# A nanobody against a lactose/cellobiose-specific IIA subunit

The target is the lactose/cellobiose-specific IIA subunit of a phosphotransferase system from Erysipelotrichaceae. Its largely helical site sets aromatic and aliphatic side chains among charged ones, so a binder must cover nonpolar surface while accommodating the charges nearby. Every structure and outcome here is computed, and none rests on a binding measurement.

Target sequence: MDNKIVETSFDIIFNAGEARTECERGLKALEELDYETAENHLKTANEFIVKAHTKHTEILQSYIGEMEGQPFYMIFSHAQDTLMTINSEILIAKHLIKISKALYDKIK

Starting nanobody: DVQLQASGGGSVQAGGSLRLSCVASQNIFGDNVVGWYRQVPGSQRERVALIWYDIIFYAGSVEGRFTISRDNAKNSIYLQMNNLKPEDSAVYYCRADIGLGYWGQGTQVTVSS

Computed backbone of the complex, before any changes:
């Protein structure tokens, strides 16, 4: 087993999970209309998702030129799905904060 | 919410063995990335051993000495630590990644020379 690819896949999952935890904290702050706290948590969530994405790119780049001969790693497939799903949640959360703030400013 | 309870820490002489246990409040260890991390004061938590189905990772510093295992019927994971060294002294944490990361409370391992 290529321990580096397995290790990096676990690291993707870890960082994506940390990103989602921060995203949830940001959305909870948004429920209280605490926009500064919500934005700070989303900033931290973004830092974790960037780490996860960088490691995902590192694995993809290690396959360039040898893709047809590379073994399939189910843990990498799991890590990729986890990363992409959570990245999508963070993108939506960032927009929800902006939409909520814009509406609040118009009606107060 | 998922709760994780870690136990089995203690003091041991170098060369000795300990077995850590982590019990989950729900049946979560079969399908999710779970495992053990450790932390020395002033440092970040570091990966020790992780498991997902039949795929296992060990940190290089513990490979060959530590064995992670899972008992889904008991909602438990274990870390068998053999040939312990002073540098293995740390607080050990179990973690489960279930869309979110859940940590257990730490259990202290102290290895004296």
């Amino acid at each position: 087993m290529d321990n580096k690819i397995v290790e990096t896949s676990f690291d993707i999952i870890f960082n994506a999970g940390e990103a989602r935890t921060e995203c949830e904290r940001g959305l909870k702050a948004l429920e209280e209309l605490d926009y500064e706290t919500a934005e700070n948590h989303l900033k931290t969530a973004n830092e974790f998702i960037v780490k996860a994405h960088t490691k995902h790119t590192e694995i993809l780049q290690s396959y360039i030129g040898e893709m047809e001969g590379q073994p399939f790693y189910m843990i990498f497939s799991h890590a990729q799905d986890t990363l992409m799903t959570i990245n999508s949640e963070i993108l939506i959360a960032k927009h929800l904060i902006k939409i909520s703030k814009a509406l609040y400013d118009k009606i107060k | 919410d998922v709760q994780l309870q870690a136990s089995g820490g203690g003091s041991v002489q170098a060369g000795g063995s300990l077995r850590l246990s982590c019990v989950a409040s729900q049946n979560i260890f079969g399908d999710n990335v779970v495992g053990w991390y450790r932390q020395v004061p002033g440092s970040q938590r570091e990966r020790v051993a992780l498991i997902w189905y039949d795929i296992i990772f060990y940190a290089g510093s513990v490979e060959g000495r530590f064995t992670i295992s899972r008992d889904n019927a008991k909602n438990s994971i274990y870390l068998q630590m053999n040939n312990l060294k002073p540098e293995d002294s740390a607080v050990y944490y179990c973690r489960a990644d279930i869309g979110l990361g859940y940590w257990g409370q730490g259990t202290q391992v102290t290895v004296s020379s």

Numbering runs sequentially along each chain and follows no antibody scheme. All replacements are in the nanobody, and its partners are marked as target residues. Each round is compared with the parent, the best design so far, which stays unchanged unless a new one is named.

At the start, nanobody Val33, Leu50 and Trp52 gather around target Phe10, while Tyr37, Arg95 and Trp103 meet target Phe14. Nanobody Arg47 forms salt bridges with target Glu7 and Asp11.

## Round 1: Val33Trp and Arg95Ile

With Val33Trp and Arg95Ile, computed binding goes down sharply. In the parent, Val33 of CDR1 rests against target Phe10 and Ile13, while Arg95 of CDR3 covers target Phe14 and pairs with Glu18. The variant has no reliable docking arrangement, so crowding by the indole and loss of the charge are only possible causes.

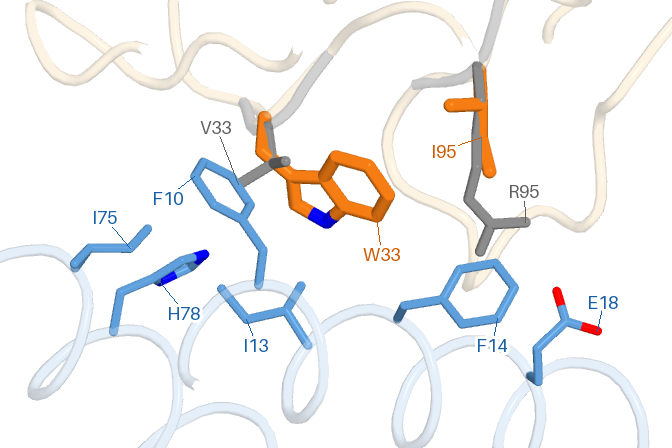
Val33Trp and Arg95Ile near target Phe10, Ile13, Phe14 and Glu18, with old side chains gray, new ones orange and target residues blue. The close-ups each come from a single predicted structure, whose polar contacts are dashed; only those that persist from model to model count as bonds in the text.

## Round 2: Val33Phe and Gly99Lys

Val33Phe with Gly99Lys is predicted to destabilize the complex severely. Again the nanobody cannot be placed with confidence. Gly99 in CDR3 only grazes the target in the parent, so suspicion falls on the ring at 33, which may not fit where valine does.

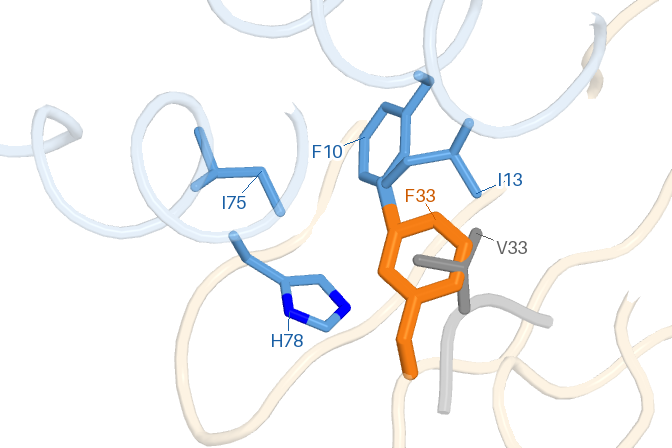
Val33Phe beside target Phe10, Ile13, Ile75 and His78.

## Round 3: Gly99Lys and Leu100Phe

Gly99Lys and Leu100Phe are predicted to diminish binding. Leu100 lies against target Arg20 and Thr21, but phenylalanine keeps only Arg20, which Lys99 merely brushes. More distant contacts with target Asn3, Val6 and Phe14 also lapse, suggesting that the bulkier loop seats the nanobody less well.

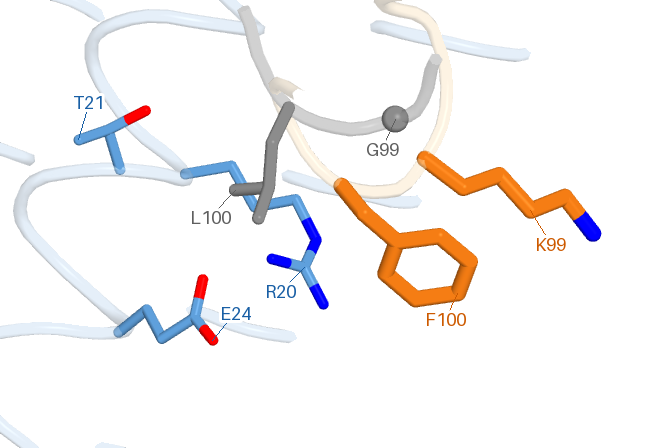
Leu100Phe and Gly99Lys near target Arg20, Thr21 and Glu24.

## Round 4: Gly30Asp and Phe57Tyr

Gly30Asp and Phe57Tyr leave computed binding essentially unchanged. Position 30 makes no lasting contact in either form. In CDR2, Tyr57 keeps the phenylalanine's packing against target Glu7 and Phe10, loses Asn3 and adds a hydrogen bond to Glu7. That bond may only repay the cost of displacing water.

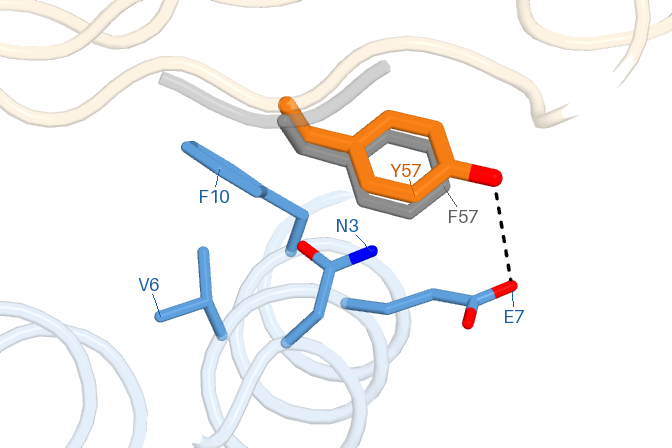
Phe57Tyr beside target Asn3, Glu7 and Phe10.

## Round 5: Val33Tyr and Trp52Tyr

Computed binding goes down steeply with Val33Tyr and Trp52Tyr, and no dependable model of the complex emerges. The parent's Trp52 in CDR2 spans target Phe10, Met74, Ile75 and His78, which a smaller ring might cover less well. Its role is not isolated, however, since every aromatic tried at 33 accompanies the same collapse.

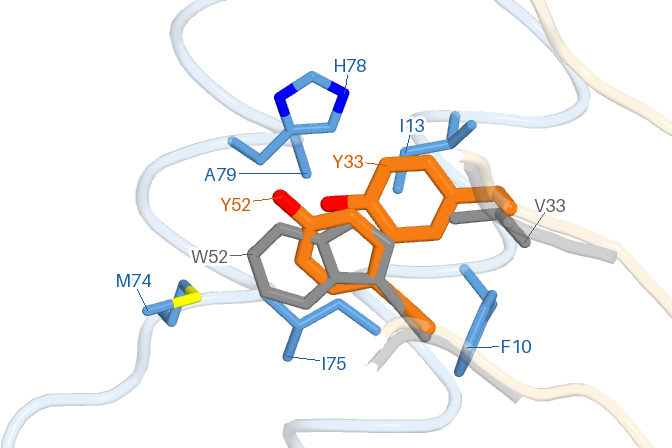
Trp52Tyr and Val33Tyr among target Phe10, Ile13, Met74, Ile75 and His78.

## Round 6: Tyr58Asn and Arg95Asn

Tyr58Asn and Arg95Asn are predicted to destabilize the complex. Tyr58 has only a glancing contact to lose, with target Asn3. The larger cost is probably at 95, where short, neutral asparagine reaches neither target Phe14 nor Glu18. The salt bridge from Arg47 to target Glu7 also disappears.

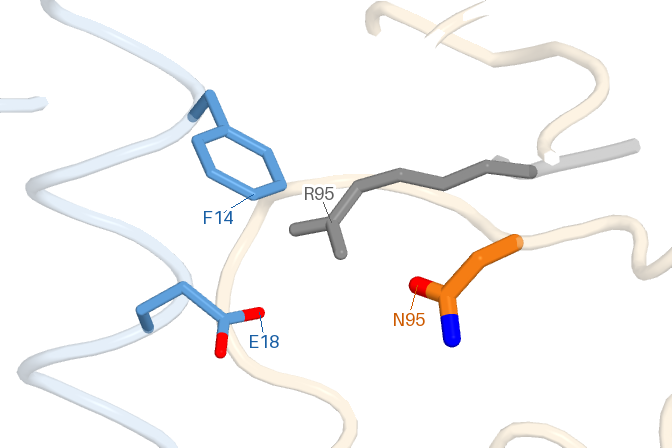
Arg95Asn near target Phe14 and Glu18.

## Round 7: Val33Pro and Phe57Asp

Val33Pro and Phe57Asp are predicted to boost binding, and this design becomes the parent. Compact proline retains target Phe10 and Ile13, adds His78 and may stiffen CDR1. Asp57 still meets target Glu7 and Phe10, but brings like charges together, and Arg47 loses its bridge to target Asp11. Proline is the likelier source of the gain, though it is not tested alone.

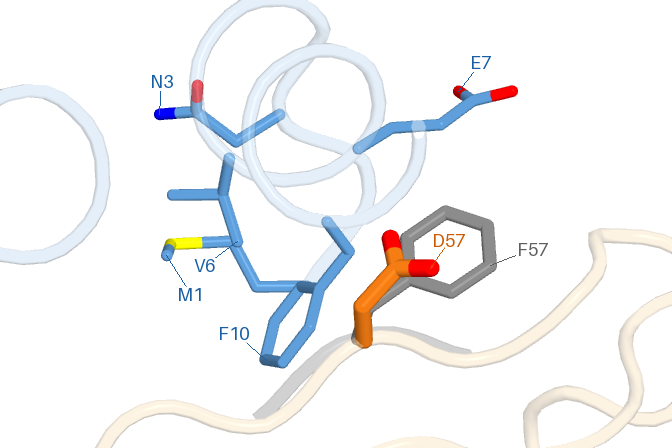
Phe57Asp beside target Asn3, Val6, Glu7 and Phe10.

## Round 8: Ile55Val and Leu100Gly

With Ile55Val and Leu100Gly, computed binding goes up, giving a new parent. Valine in CDR2 keeps the isoleucine's contacts with target Val6, Phe10 and Ile75. Glycine gives up the leucine's packing on target Arg20 and Thr21, while the neighboring Gly99 backbone now hydrogen-bonds to Arg20. Removing a side chain may let the loop settle closer.

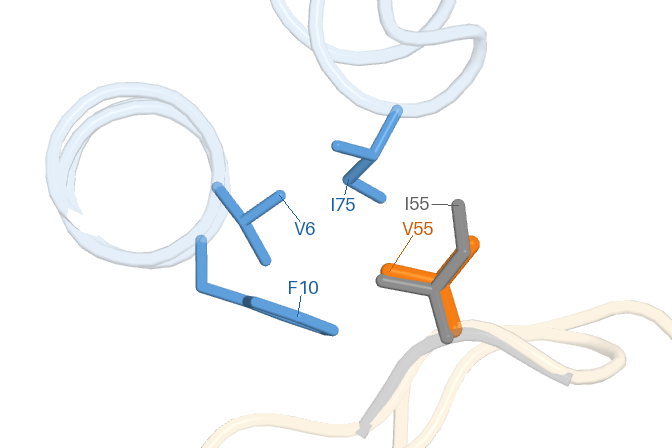
Ile55Val against target Val6, Phe10 and Ile75.

## Round 9: Gly99Asp and Gly100Val

Replacing both glycines, through Gly99Asp and Gly100Val, is predicted to diminish binding. Asp99 keeps the backbone bond to target Arg20 without forming a salt bridge, and Val100 restores packing on Arg20 and Thr21. Yet Val55 loses target Ile75, and Arg95 loses a hydrogen bond to the backbone of target Phe14. Local gains seem to cost fit elsewhere.

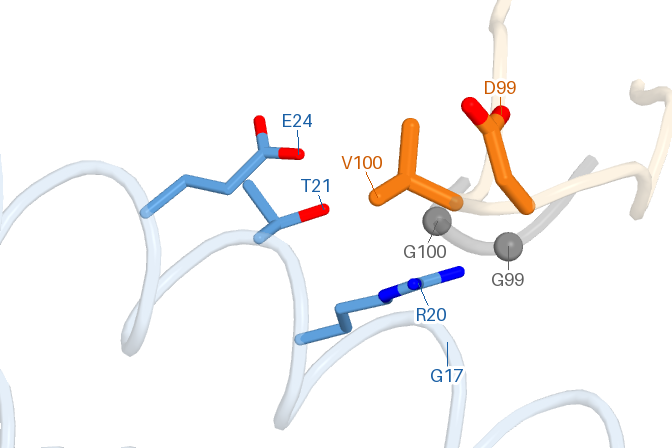
Gly100Val and Gly99Asp near target Gly17, Arg20 and Thr21.

## Round 10: Arg95Phe and Gly100Lys

Arg95Phe and Gly100Lys send computed binding far down. Lys100 gains a salt bridge to target Glu24 and lies along Arg20. Phe95 still touches target Phe14, but cannot supply the arginine's backbone hydrogen bond or its ion pair with Glu18. The new bridge evidently does not offset the combined costs.

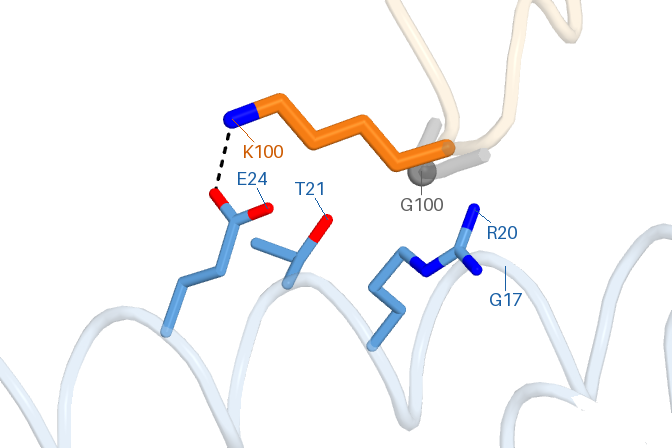
Gly100Lys near target Arg20, Thr21 and Glu24.

## Round 11: Ile56Leu and Asp57Gly

The pair Ile56Leu and Asp57Gly is predicted to destabilize the complex. Position 56 in CDR2 stays marginal. Glycine removes the like charge beside target Glu7, and Arg47 regains target Asp11, but the packing of position 57 on target Glu7 and Phe10 largely vanishes. That lost cover may outweigh the electrostatic relief.

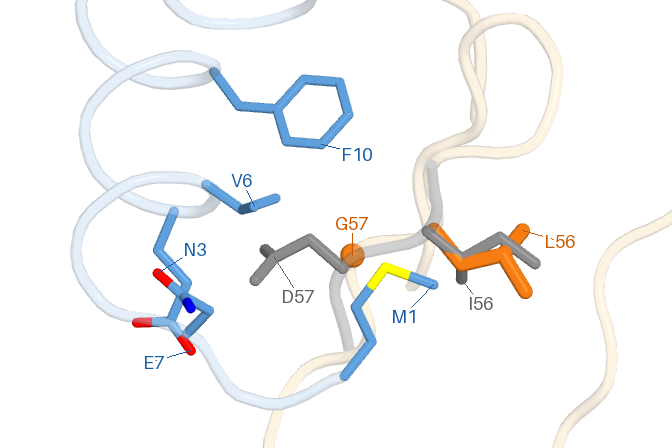
Asp57Gly and Ile56Leu near target Val6, Glu7 and Phe10.

## Round 12: Asp57Met and Arg95Phe

Asp57Met with Arg95Phe is predicted to diminish binding greatly. Methionine preserves packing on target Glu7 and Phe10 without repulsion, while Phe95 again forfeits the arginine's polar bonds. Pro33 also loses target Phe10, and Val55 loses target Val6 and Ile75. Both designs bearing Phe95 fall heavily, which implicates that replacement.

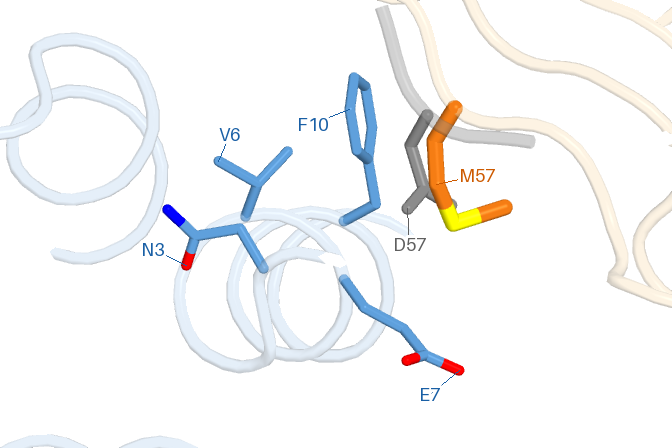
Asp57Met beside target Glu7 and Phe10.

## Round 13: Pro33Ser and Asp97Met

Computed binding goes down with Pro33Ser and Asp97Met. In CDR3, methionine extends the aspartate's contact with target Ile13 to Phe14 and Gly17. Serine keeps target Phe10 and gains Phe14 but loses Ile13 and His78, while Tyr37 and Trp103 slip off target Phe14. A small polar group may fill position 33 poorly, masking any benefit from methionine.

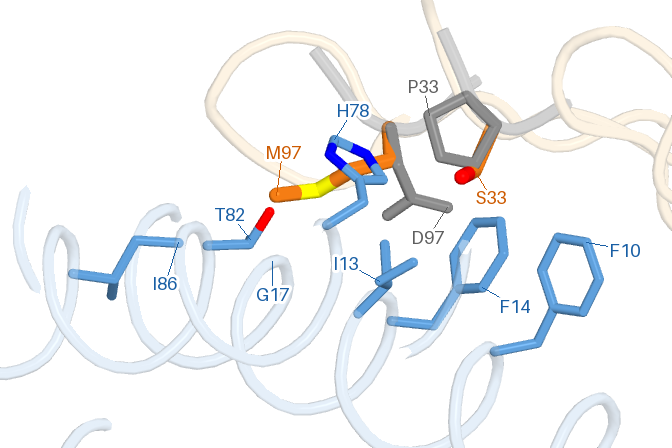
Pro33Ser and Asp97Met among target Phe10, Ile13, Phe14, Gly17 and His78.

## Round 14: Asp57Lys and Gly99Tyr

Asp57Lys and Gly99Tyr are predicted to destabilize the complex. Lysine trades repulsion by target Glu7 for a salt bridge to target Asp2, and Tyr99 simply keeps the backbone bond to target Arg20. Arg47 regains target Asp11 but loses packing on Glu7, and Val55 loses target Ile75. These mixed changes do not clearly explain the decline.

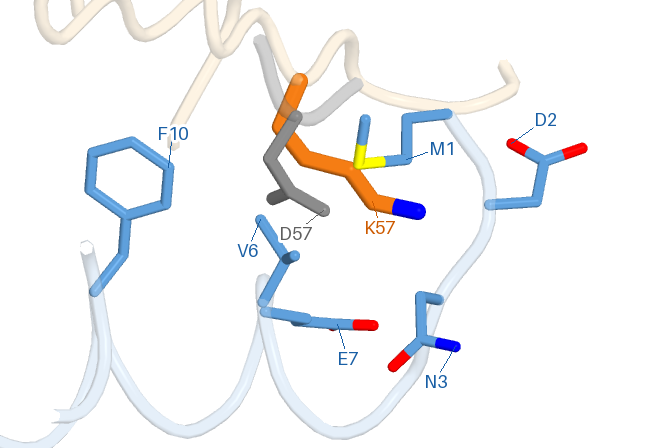
Asp57Lys near target Asp2, Glu7 and Phe10.

## Round 15: Arg95Ala and Gly101Arg

When Arg95Ala accompanies Gly101Arg, computed binding goes down. Alanine abandons target Phe14 and Glu18. Further along CDR3, Arg101 lies against both, where glycine had only faint contacts nearby, and its backbone bonds to target Gly17 and Thr21. It forms no salt bridge with Glu18, so the relocated arginine seems an incomplete substitute.

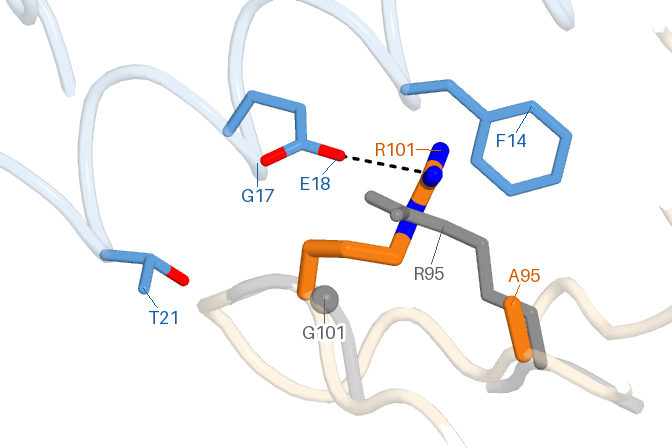
Gly101Arg and Arg95Ala near target Phe14, Gly17, Glu18 and Thr21.

## Round 16: Phe29Ser and Asp97Phe

Phe29Ser and Asp97Phe are predicted to stabilize the complex, and the variant becomes the parent. Position 29 in CDR1 has no persistent target contact before or after. Whereas Asp97 meets only target Ile13, phenylalanine also reaches Phe14, Gly17, Thr82 and Ile86. Swapping a charge for a ring on this mostly nonpolar patch plausibly explains the gain, although an indirect effect of Ser29 remains possible. Pro33 and Leu50 pick up target Phe14 as Tyr37 releases it.

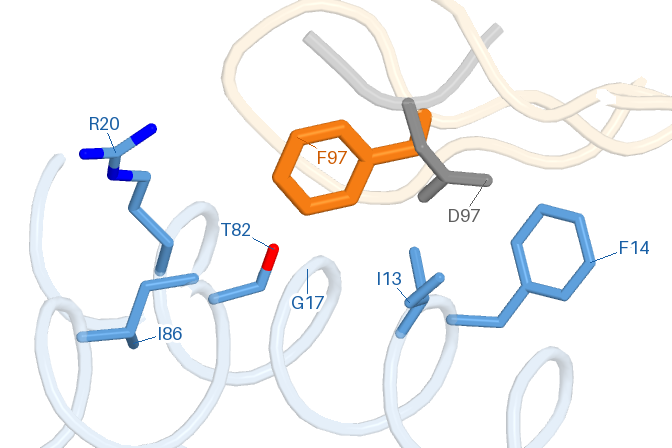
Asp97Phe among target Ile13, Phe14, Gly17, Thr82 and Ile86.

## Round 17: Asp57Gln and Gly100Val

Asp57Gln and Gly100Val are predicted to diminish binding drastically. Glutamine removes a like charge, now near target Asp2, but loses target Val6. Valine presses against target Arg20, Thr21 and Glu24. The nanobody shifts, and Pro33 leaves target Phe10. As in round 9, a side chain at 100 may be levering the interface out of position.

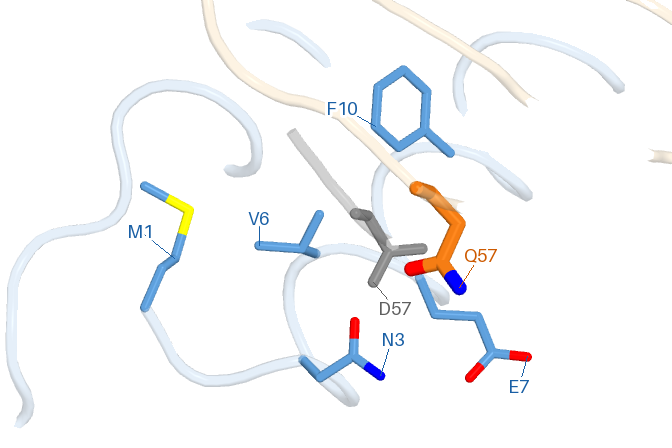
Asp57Gln beside target Val6, Glu7 and Phe10.

## Round 18: Asp57Tyr and Tyr58Gly

After Asp57Tyr and Tyr58Gly, computed binding is about the same. Tyrosine keeps target Glu7 and Phe10 and sheds both the repulsion and the Val6 contact, while glycine gives up a faint touch on target Met1. Arg47 regains target Asp11, and Val55 regains target Ile75. Position 57 apparently need not be acidic.

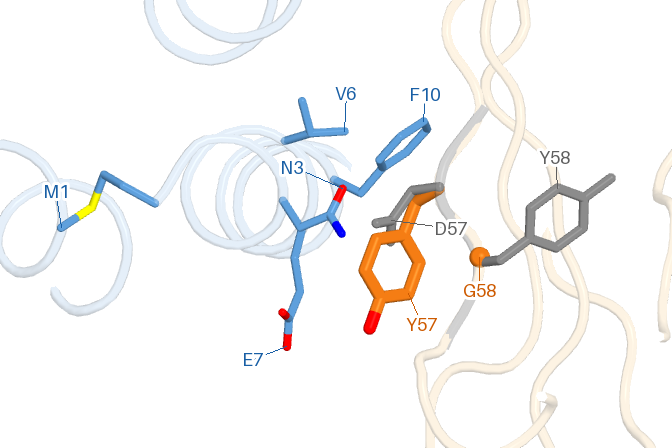
Asp57Tyr and Tyr58Gly near target Met1, Val6, Glu7 and Phe10.

## What the target wants

The best design comes from round 16 and carries Phe29Ser, Val33Pro, Ile55Val, Phe57Asp, Asp97Phe and Leu100Gly. Its interface is modelled with confidence, and its predicted binding far exceeds that of the start.

Final nanobody: DVQLQASGGGSVQAGGSLRLSCVASQNISGDNPVGWYRQVPGSQRERVALIWYDVIDYAGSVEGRFTISRDNAKNSIYLQMNNLKPEDSAVYYCRAFIGGGYWGQGTQVTVSS

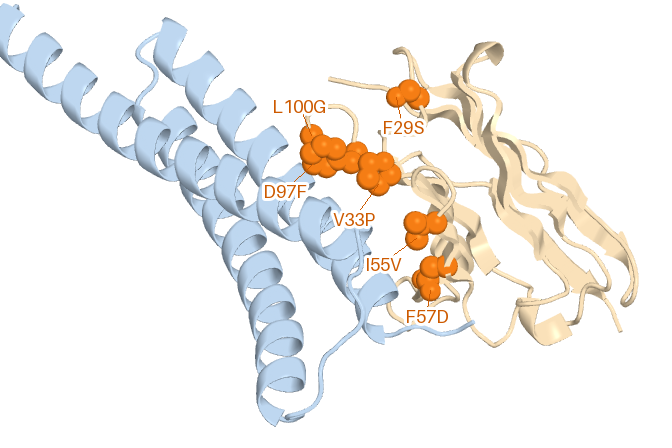
The final complex, with the target pale blue, the nanobody pale orange and side chains that differ from the start as orange spheres.

The predictions favor close nonpolar cover of target Phe10, Ile13 and Phe14. This comes from a compact proline at nanobody position 33, Leu50, the broad ring of Trp52, and phenylalanine at 97, which extends to target Thr82 and Ile86. Position 57 accepts aspartate or tyrosine against target Glu7 and Phe10, and relieving its charge repulsion brings no evident gain.

Arginines at 47 and 95 answer target Glu7 and Glu18, and every design lacking Arg95 fares worse. At 99 to 101, the predictions favor glycines, with backbone hydrogen bonds from Gly99 to target Arg20 and from Gly101 to target Gly17 and Thr21.

Because the replacements come in pairs, these preferences are inferences. They argue against aromatics at 33, removing Arg95, and adding side chains at 99 or 100, even when one offers an extra contact or salt bridge.